The target is ScpB, a subunit of the SMC-Scp complex, from Actinomycetota.

Target sequence: MKTESAVLTFLLSIHPVQVTVAEVARELVGEDASFLERDATDRAAKSLSGFGLIHLHRNLLSPTRAALRAKELFDL

Starting antibody Fv, numbered sequentially along each chain: VH: QVQLQESGGGLVQPRGSLKLSCAASGFTFSNYQMNWVRQAPGKGLEWVARISILVRSYATYYADSVRDRFTISRDDSQSMLYLQMNNLKTEDTGIYYCVRSIFTLMLEYWGQGTTLTVSS VL: DIQLTQSPSSLAVSAGEKVTMNCKSSQNLLYEASGRNLLAWYRQKPGQSPKLLIYWASTRASGVPDRFTGSGSGTDFTLTISSVQAEDLAVYYCKQYLKGYTFGGGTKLEIK

The predicted pose of the binder on its target:
């Protein structure tokens, strides 16, 4: 939950710029992220994609239209 | 809107201690890494410390010049950032900025700063 | 630590002129996993806190006029202001964020 929130917050903050899963992992967990921490980021991205909140395409992440609309509606 | 308000600066003698505070509003504080950046009078910018989020167990990072003397901390329930400064030196004099970052990517929102003066 | 050297330390130009300033890093700033150079530029106007202009060496932050252009890669980076305006009077800092954070010493821009 908190990892998913952090990933989504990051992607919404930089939209429309797209980033790789590796870039999100570095930004979320730092320069020296462990394998376990990177794996947690990957699982969060897959979960967000499964809920329709982000697109995961060719290792690039971006918010979906639904996520962008929710940001607008809730003044996030 | 994003707002960062520093407080707690002042005049302190060398070897003294002081704690800075930064009140944050207008964003989900717990999702952002937070930083202190300082600027000595008439000099350039120097990053001081960063604290990560809960996902990283609030990992902390310090510039070599302040390691073991300064402690960065946060209270996500109150949206507060702190910098405890011990064993202060005249070289620590400057304006201290509370800075929100999008993790390590950029220092995007800066407060107005609070001034620390370390002088005999 | 990664050291950043900015040049020139100061310069003065007339409004409307083109300005170029440089930032040289002691280490390659390319983050190989992403192919991005982790270098940013900040502007600090007199009496104000710094403002982010450029990140990833060449990406303008939201709201930054297109007269500001970042370029370069590896160890050599450039900020260009294509037509300087009076409001551009400031000190400009580069910052690396590949390993910790390091700021350059700044380039002071004055308008004649």
């Amino acid at each position: 939950m908190k990892t998913e929130s952090a990933v989504l917050t990051f992607l919404l903050s930089i939209h429309p710029v797209q980033v790789t899963v590796a870039e999100v992992a570095r930004e979320l967990v730092g320069e020296d992220a462990s394998f376990l921490e990177r794996d947690a980021t990957d699982r969060a991205a897959k979960s967000l994609s499964g809920f329709g909140l982000i697109h995961l395409h060719r290792n690039l992440l971006s918010p979906t239209r639904a996520a962008l609309r929710a940001k607008e509606l809730f003044d996030l | 809107q994003v707002q960062l308000q520093e407080s707690g600066g002042g005049l302190v003698q060398p070897r003294g201690s002081l704690k800075l505070s930064c009140a944050a509003s207008g964003f989900t504080f717990s999702n952002y890494q937070m930083n202190w950046v300082r600027q000595a009078p008439g000099k350039g910018l120097e990053w001081v410390a960063r604290i990560s989020i809960l996902v990283r167990s609030y990992a902390t990072y310090y510039a070599d010049s302040v390691r073991d003397r300064f402690t960065i901390s946060r209270d996500d329930s109150q949206s507060m950032l702190y910098l405890q400064m011990n064993n202060l030196k005249t070289e620590d004099t400057g304006i201290y900025y509370c800075v929100r970052s999008i993790f390590t990517l950029m220092l995007e929102y800066w407060g107005q700063g609070t001034t620390l003066t370390v002088s005999s | 630590d990664i050291q950043l050297t900015q040049s020139p330390s100061s310069l003065a130009v007339s409004a409307g002129e083109k300005v170029t300033m440089n930032c040289k890093s002691s280490q390659n700033l390319l983050y190989e996993a992403s192919g991005r150079n982790l270098l940013a530029w900040y502007r600090q106007k007199p009496g104000q806190s710094p403002k982010l202009l450029i990140y990833w060496a060449s990406t303008r932050a939201s709201g930054v006029p297109d007269r500001f252009t970042g370029s370069g890669s590896g160890t050599d980076f450039t900020l260009t202001i294509s037509s300087v305006q009076a409001e551009d009077l400031a000190v400009y800092y580069c910052k690396q964020y590949l390993k910790g954070y390091t700021f350059g010493g700044g380039t002071k821009l004055e308008i004649k």

All structures and binding outcomes here are predictions from modelled complexes, not measurements.

## Heavy-chain N31Q and V55Y

Heavy-chain Asn31, in CDR-H1, packs against and hydrogen-bonds to target Thr9, while Val55, in CDR-H2, only grazes target Lys2, Thr3 and Val29. Is the N31Q/V55Y variant predicted to bind more strongly or more weakly than the starting design?

Result: More strongly, so it becomes the running best. Gln31 keeps the packing but loses the hydrogen bond. Tyr55 lies against target Lys2, Ala6 and Leu28 and hydrogen-bonds to Thr3. The larger ring plausibly fills space valine leaves empty, though this pairing cannot assign credit.

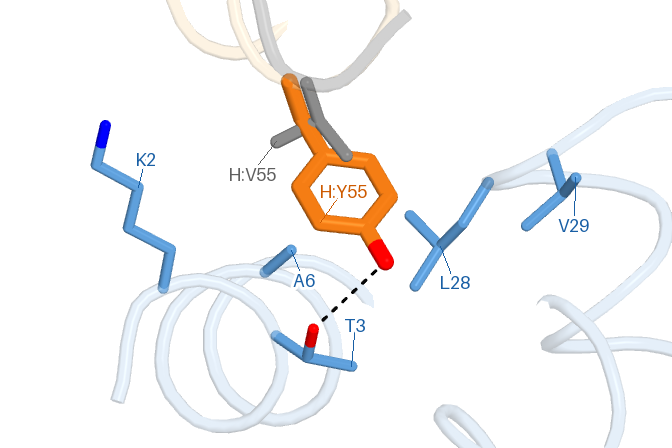
Heavy-chain V55Y beside target Lys2, Thr3, Ala6 and Leu28, with the old side chain gray, the new one orange and target residues blue. Only one of the repeated predictions is pictured each time, with dashes for its possible hydrogen bonds; the text goes by what most predictions agree on, which may be fewer bonds.

## Light-chain R36K

Light-chain Arg36, in CDR-L1, packs against target Glu23 and forms a salt bridge with it. In the model, does R36K favour binding or disfavour it?

Result: Disfavours it. Lysine preserves both interactions, but heavy-chain contacts with target Lys2, Ser13 and Glu27 drop away, while one with Val17 appears. Charge alone seems insufficient; arginine's broader, flat tip may help position the antibody.

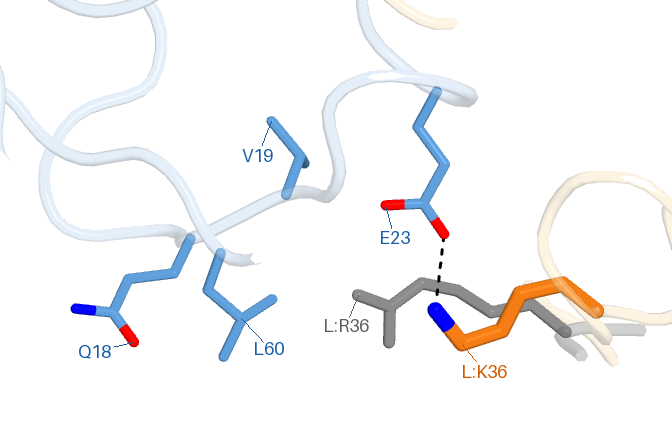
Light-chain R36K near target Gln18 and Glu23.

## Light-chain S34F and Y97V

Light-chain Ser34 rests against target Glu23, and the backbone of Tyr97, in CDR-L3, hydrogen-bonds to target Arg26. Do S34F and Y97V improve predicted binding?

Result: No, it is far worse. Phe34 reaches target Ala22, Glu23 and Arg26, and Val97 retains the backbone bond, so the contacts leave the drop unexplained. Either substitution could be responsible.

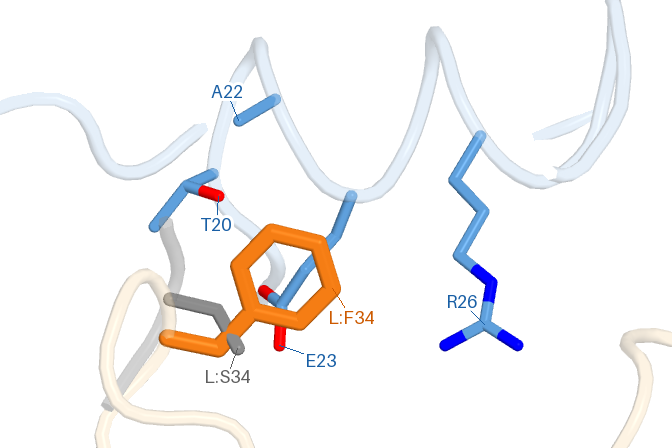
Light-chain S34F near target Ala22, Glu23 and Arg26.

## Heavy-chain R56N and T104V

Heavy-chain Arg56 packs against target Leu28 and Val29 and hydrogen-bonds to the Val29 backbone. Heavy-chain Thr104, in CDR-H3, bonds through its backbone to target Glu27. Where should R56N/T104V rank against the running best in predicted binding?

Result: Above it, and both substitutions carry forward. Asn56 still touches Val29, without the hydrogen bond. Val104 keeps its backbone bond and adds packing on target Glu23. Replacing threonine's hydroxyl with a methyl may make burial easier, but the two effects cannot be separated.

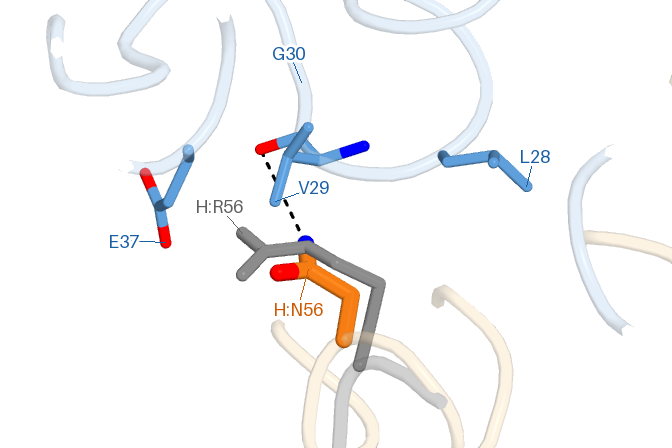
Heavy-chain R56N near target Leu28 and Val29.

## Heavy-chain L105I

Heavy-chain Leu105 only brushes target Arg26 and Glu27. Is the L105I variant a stronger or weaker predicted binder than the running best?

Result: A stronger one, and it becomes the running best. Ile105 itself hardly meets the target, but heavy-chain Phe103 gains a backbone hydrogen bond to Glu27, and Val104 now packs against that glutamate. Branching nearer the backbone may settle the loop into a better shape.

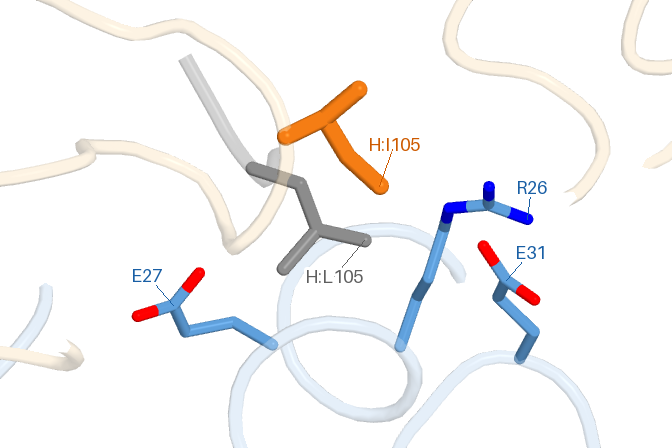
Heavy-chain L105I near target Arg26 and Glu27.

## Heavy-chain F103P and light-chain L98N

Heavy-chain Phe103 packs against target Phe10 and Val19, besides bonding to Glu27. The backbone of light-chain Leu98 hydrogen-bonds to target Arg26. Are F103P and L98N predicted to favour binding or disfavour it?

Result: They disfavour it. Asn98 keeps the backbone bond, whereas Pro103 merely rests against Glu27. Suspicion falls on the lost aromatic packing, though this variant does not isolate it.

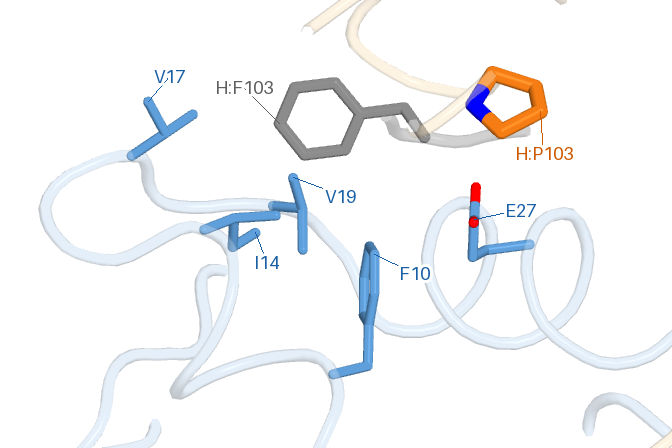
Heavy-chain F103P near target Phe10, Val19 and Glu27.

## Heavy-chain F103P alone

With light-chain Leu98 in place, does F103P, replacing the ring that meets target Phe10 and Val19, raise predicted binding?

Result: No, it lowers it. Heavy-chain Val104 picks up target Phe10 but leaves Arg26, and Ile105 meets Ile14 and Val17. These contacts apparently cannot compensate: proline has neither an aromatic ring for the hydrophobic patch nor a backbone NH to offer Glu27.

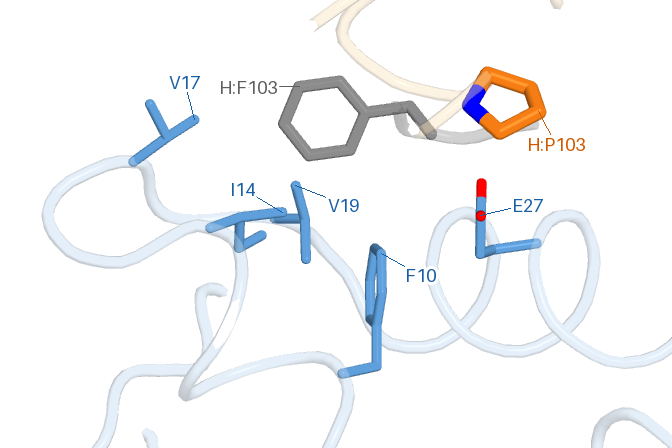
Heavy-chain F103P near target Phe10, Ile14, Val17 and Glu27.

## Light-chain R36N and L98R

Light-chain Arg36 now bonds to the target's Gln18 backbone as well as pairing with Glu23, and Leu98 bonds to target Arg26. How should R36N/L98R rank against the running best in modelled binding?

Result: Far below it. Asn36 offers only a hydrogen bond to Glu23. Arg98 keeps the backbone bond but brings positive charge close to Arg26. Both the lost salt bridge and the added repulsion probably contribute.

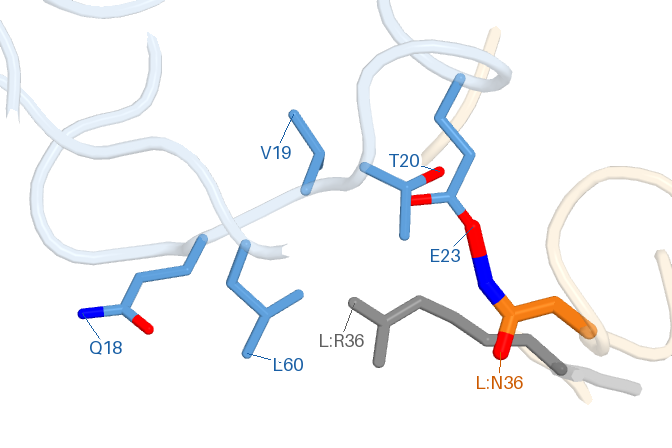
Light-chain R36N near target Gln18 and Glu23.

## Heavy-chain Q31N and F103P

Heavy-chain Gln31 packs against target Thr9, and Phe103 against target Phe10 and Val19. Do Q31N and F103P give a stronger or weaker predicted binder?

Result: A weaker one. Asn31 still touches Thr9, while Pro103 again gives up the hydrophobic patch and the Glu27 hydrogen bond. Since proline alone already costs predicted binding, we learn little about asparagine.

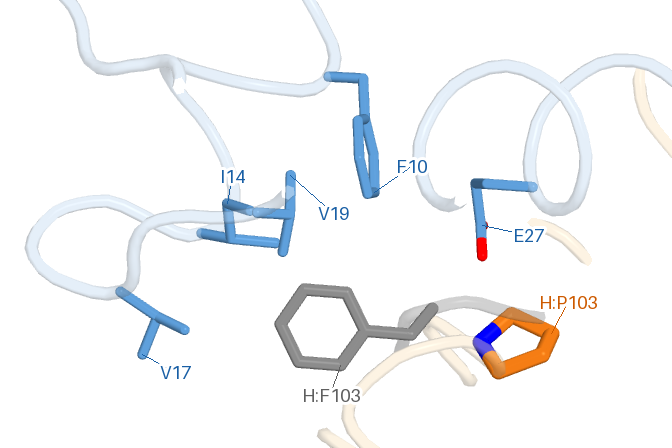
Heavy-chain F103P near target Phe10, Val19 and Glu27.

## Heavy-chain I105D

Heavy-chain Ile105 makes only glancing contact with target Arg26. Does I105D favour or disfavour predicted binding?

Result: Disfavours it. Asp105 forms a salt bridge with Arg26, yet heavy-chain Phe103 loses its backbone bond to target Glu27. That bond is also absent with leucine here, suggesting that loop shape matters more than an extra charge pair.

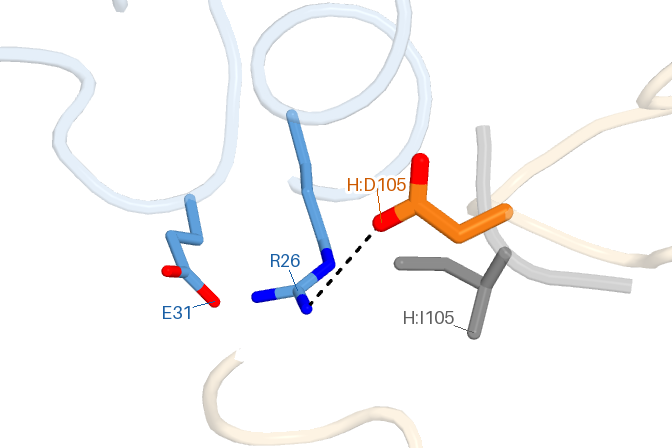
Heavy-chain I105D near target Arg26 and Glu31.

## Light-chain Y31V

Light-chain Tyr31 lies against target Arg26. Is Y31V expected to make the antibody bind better?

Result: No, worse. Val31 makes no lasting target contact, and although light-chain Tyr97 now packs against Arg26, heavy-chain Val104 loses its packing on Arg26 and Glu27. Aromatic faces suit arginine's flat, charged end, and valine is probably too short to stand in.

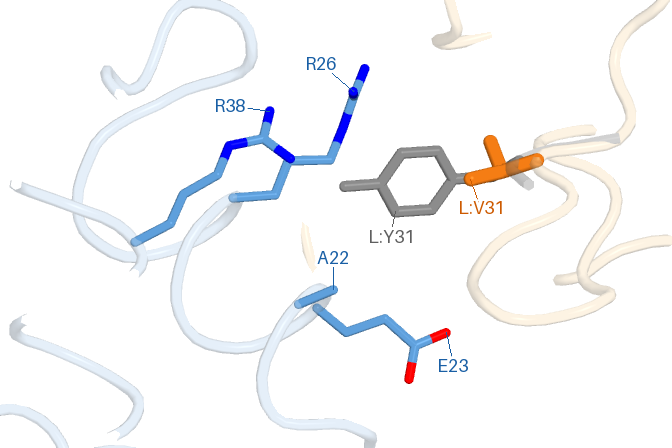
Light-chain Y31V near target Glu23 and Arg26.

## Light-chain Y55H and W56Y

Light-chain Tyr55, a framework residue, skims target Val17, while Trp56, in CDR-L2, covers Val17 and Val19. Where does Y55H/W56Y rank against the running best in predicted binding?

Result: Far below it. His55 stays marginal, and Tyr56 leaves both valines for target Glu23. Heavy-chain CDR-H3 also loses contacts with target Glu27. Uncovering the valines is a likely cost, though histidine may share the blame.

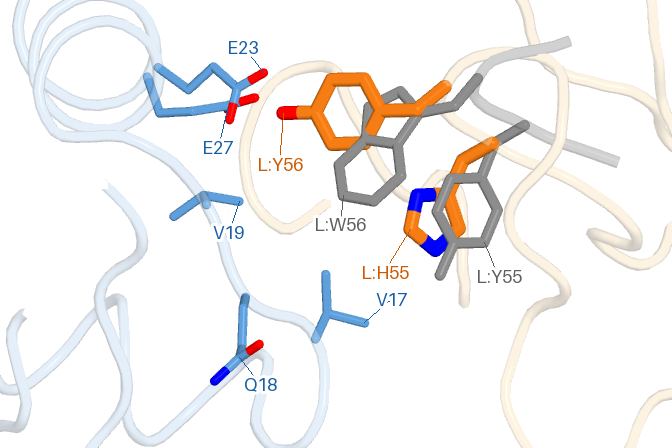
Light-chain Y55H and W56Y near target Val17, Val19 and Glu23.

## Heavy-chain Q31G and light-chain W56F

Heavy-chain Gln31 meets target Thr9, and light-chain Trp56 meets target Val17 and Val19. Is the Q31G/W56F variant modelled as a stronger or weaker binder?

Result: A weaker one. Gly31 loses touch with the target, and Phe56, like tyrosine, shifts to target Glu23. A single ring seems too small to span the valines, but either loss could explain the outcome.

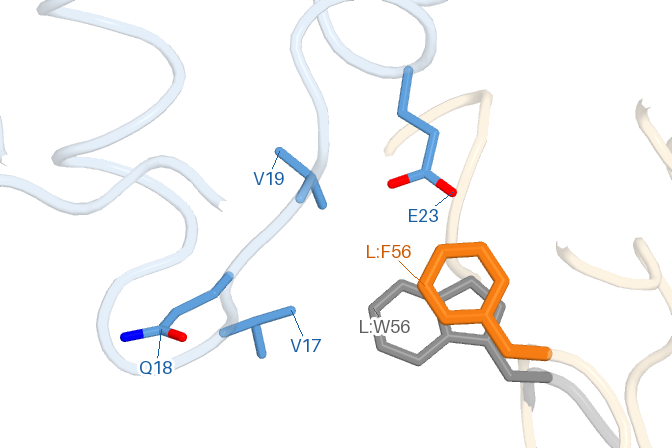
Light-chain W56F near target Val17, Val19 and Glu23.

## Heavy-chain Y55P

Heavy-chain Tyr55 packs against target Lys2, Thr3, Ala6 and Leu28, with a hydrogen bond to Thr3. Does the prediction have Y55P favouring or disfavouring binding?

Result: Disfavouring it, by a large margin. Pro55 scarcely reaches Ala6, and the other contacts vanish. This lone substitution points to tyrosine as an anchor, although proline may also distort the loop.

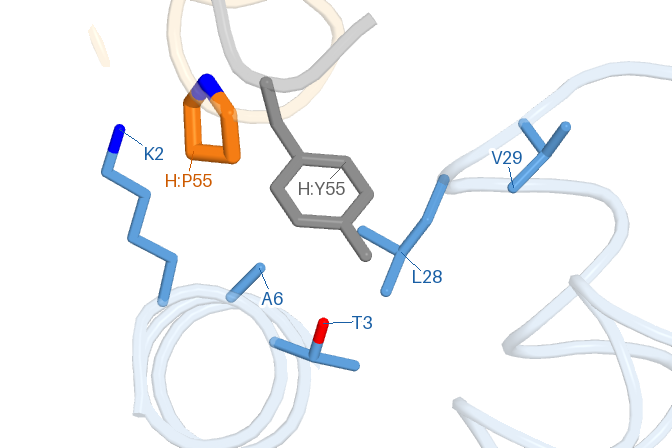
Heavy-chain Y55P near target Lys2, Thr3, Ala6 and Leu28.

## Heavy-chain Q31H

Heavy-chain Gln31 rests on target Thr9. Does Q31H increase predicted binding?

Result: No, it decreases it. His31 still packs against Thr9, and farther off heavy-chain Val104 loses contact with target Arg26. The local contacts offer no clear explanation.

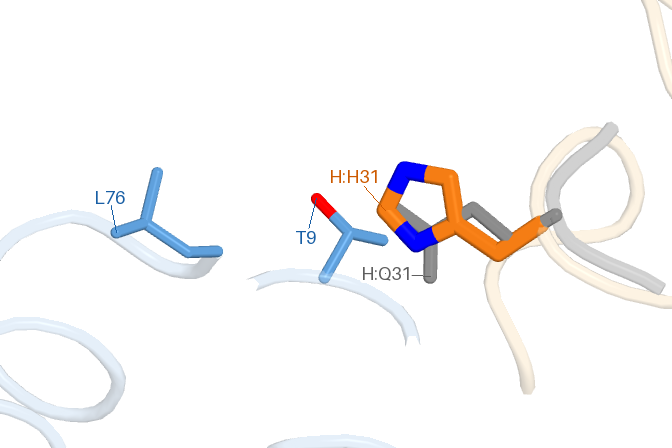
Heavy-chain Q31H near target Thr9 and Leu76.

## Heavy-chain Y55V and light-chain L98Y

Heavy-chain Tyr55 spans target Lys2, Thr3, Ala6 and Leu28, and light-chain Leu98 bonds to target Arg26. How should Y55V/L98Y rank against the running best in computed binding?

Result: Far below it. Tyr98 keeps the backbone bond, but Val55 reaches only Ala6, and heavy-chain Phe103 loses its bond to target Glu27. This fits a need for a large residue at heavy-chain 55, without clearing L98Y.

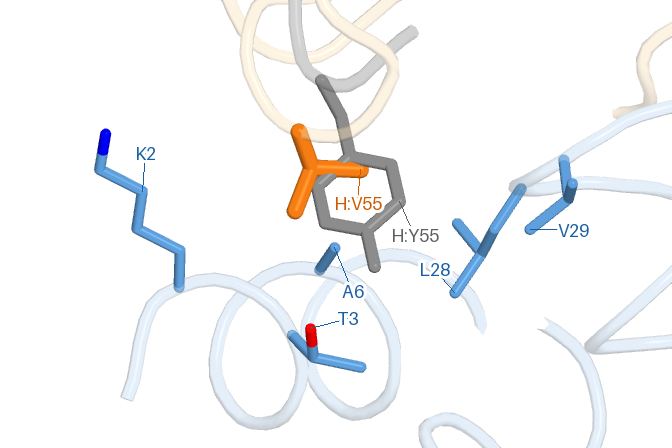
Heavy-chain Y55V near target Thr3, Ala6 and Leu28.

## What the target wants

The overall best carries heavy-chain N31Q, V55Y, R56N, T104V and L105I with the original light chain, and is predicted to bind far better than the starting design.

Final sequence: VH: QVQLQESGGGLVQPRGSLKLSCAASGFTFSQYQMNWVRQAPGKGLEWVARISILYNSYATYYADSVRDRFTISRDDSQSMLYLQMNNLKTEDTGIYYCVRSIFVIMLEYWGQGTTLTVSS VL: DIQLTQSPSSLAVSAGEKVTMNCKSSQNLLYEASGRNLLAWYRQKPGQSPKLLIYWASTRASGVPDRFTGSGSGTDFTLTISSVQAEDLAVYYCKQYLKGYTFGGGTKLEIK

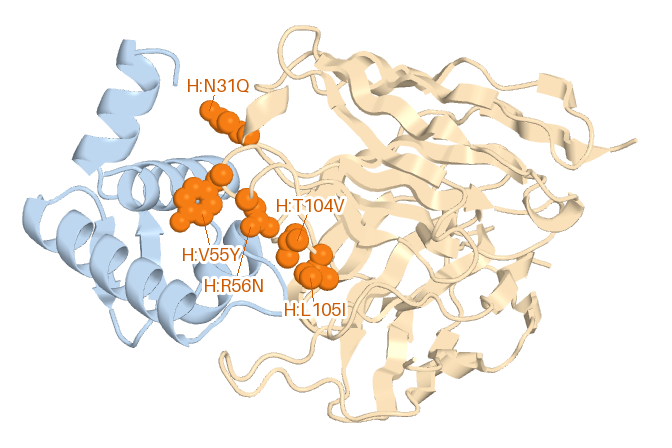
The whole final complex, with the target pale blue, the antibody pale orange and side chains differing from the start as orange spheres.

The predictions favour aromatic side chains at the main packing sites: heavy-chain Tyr55 against target Lys2, Thr3, Ala6 and Leu28, heavy-chain Phe103 against target Phe10 and Val19, and light-chain Tyr31 against target Arg26. Light-chain Trp56 over the target's valines probably belongs with them, though it is never changed alone.

They also favour light-chain Arg36 over lysine opposite target Glu23, and heavy-chain Gln31 over histidine at target Thr9. Heavy-chain Ile105 appears to present the CDR-H3 backbone to target Glu27, while Asn56 and Val104 are supported only as a pair.

The models argue against shrinking the aromatics, putting proline at heavy-chain 55 or 103, and, more tentatively, placing positive charge beside target Arg26. Even a new salt bridge can be a poor trade when it disturbs the loop's hold on Glu27.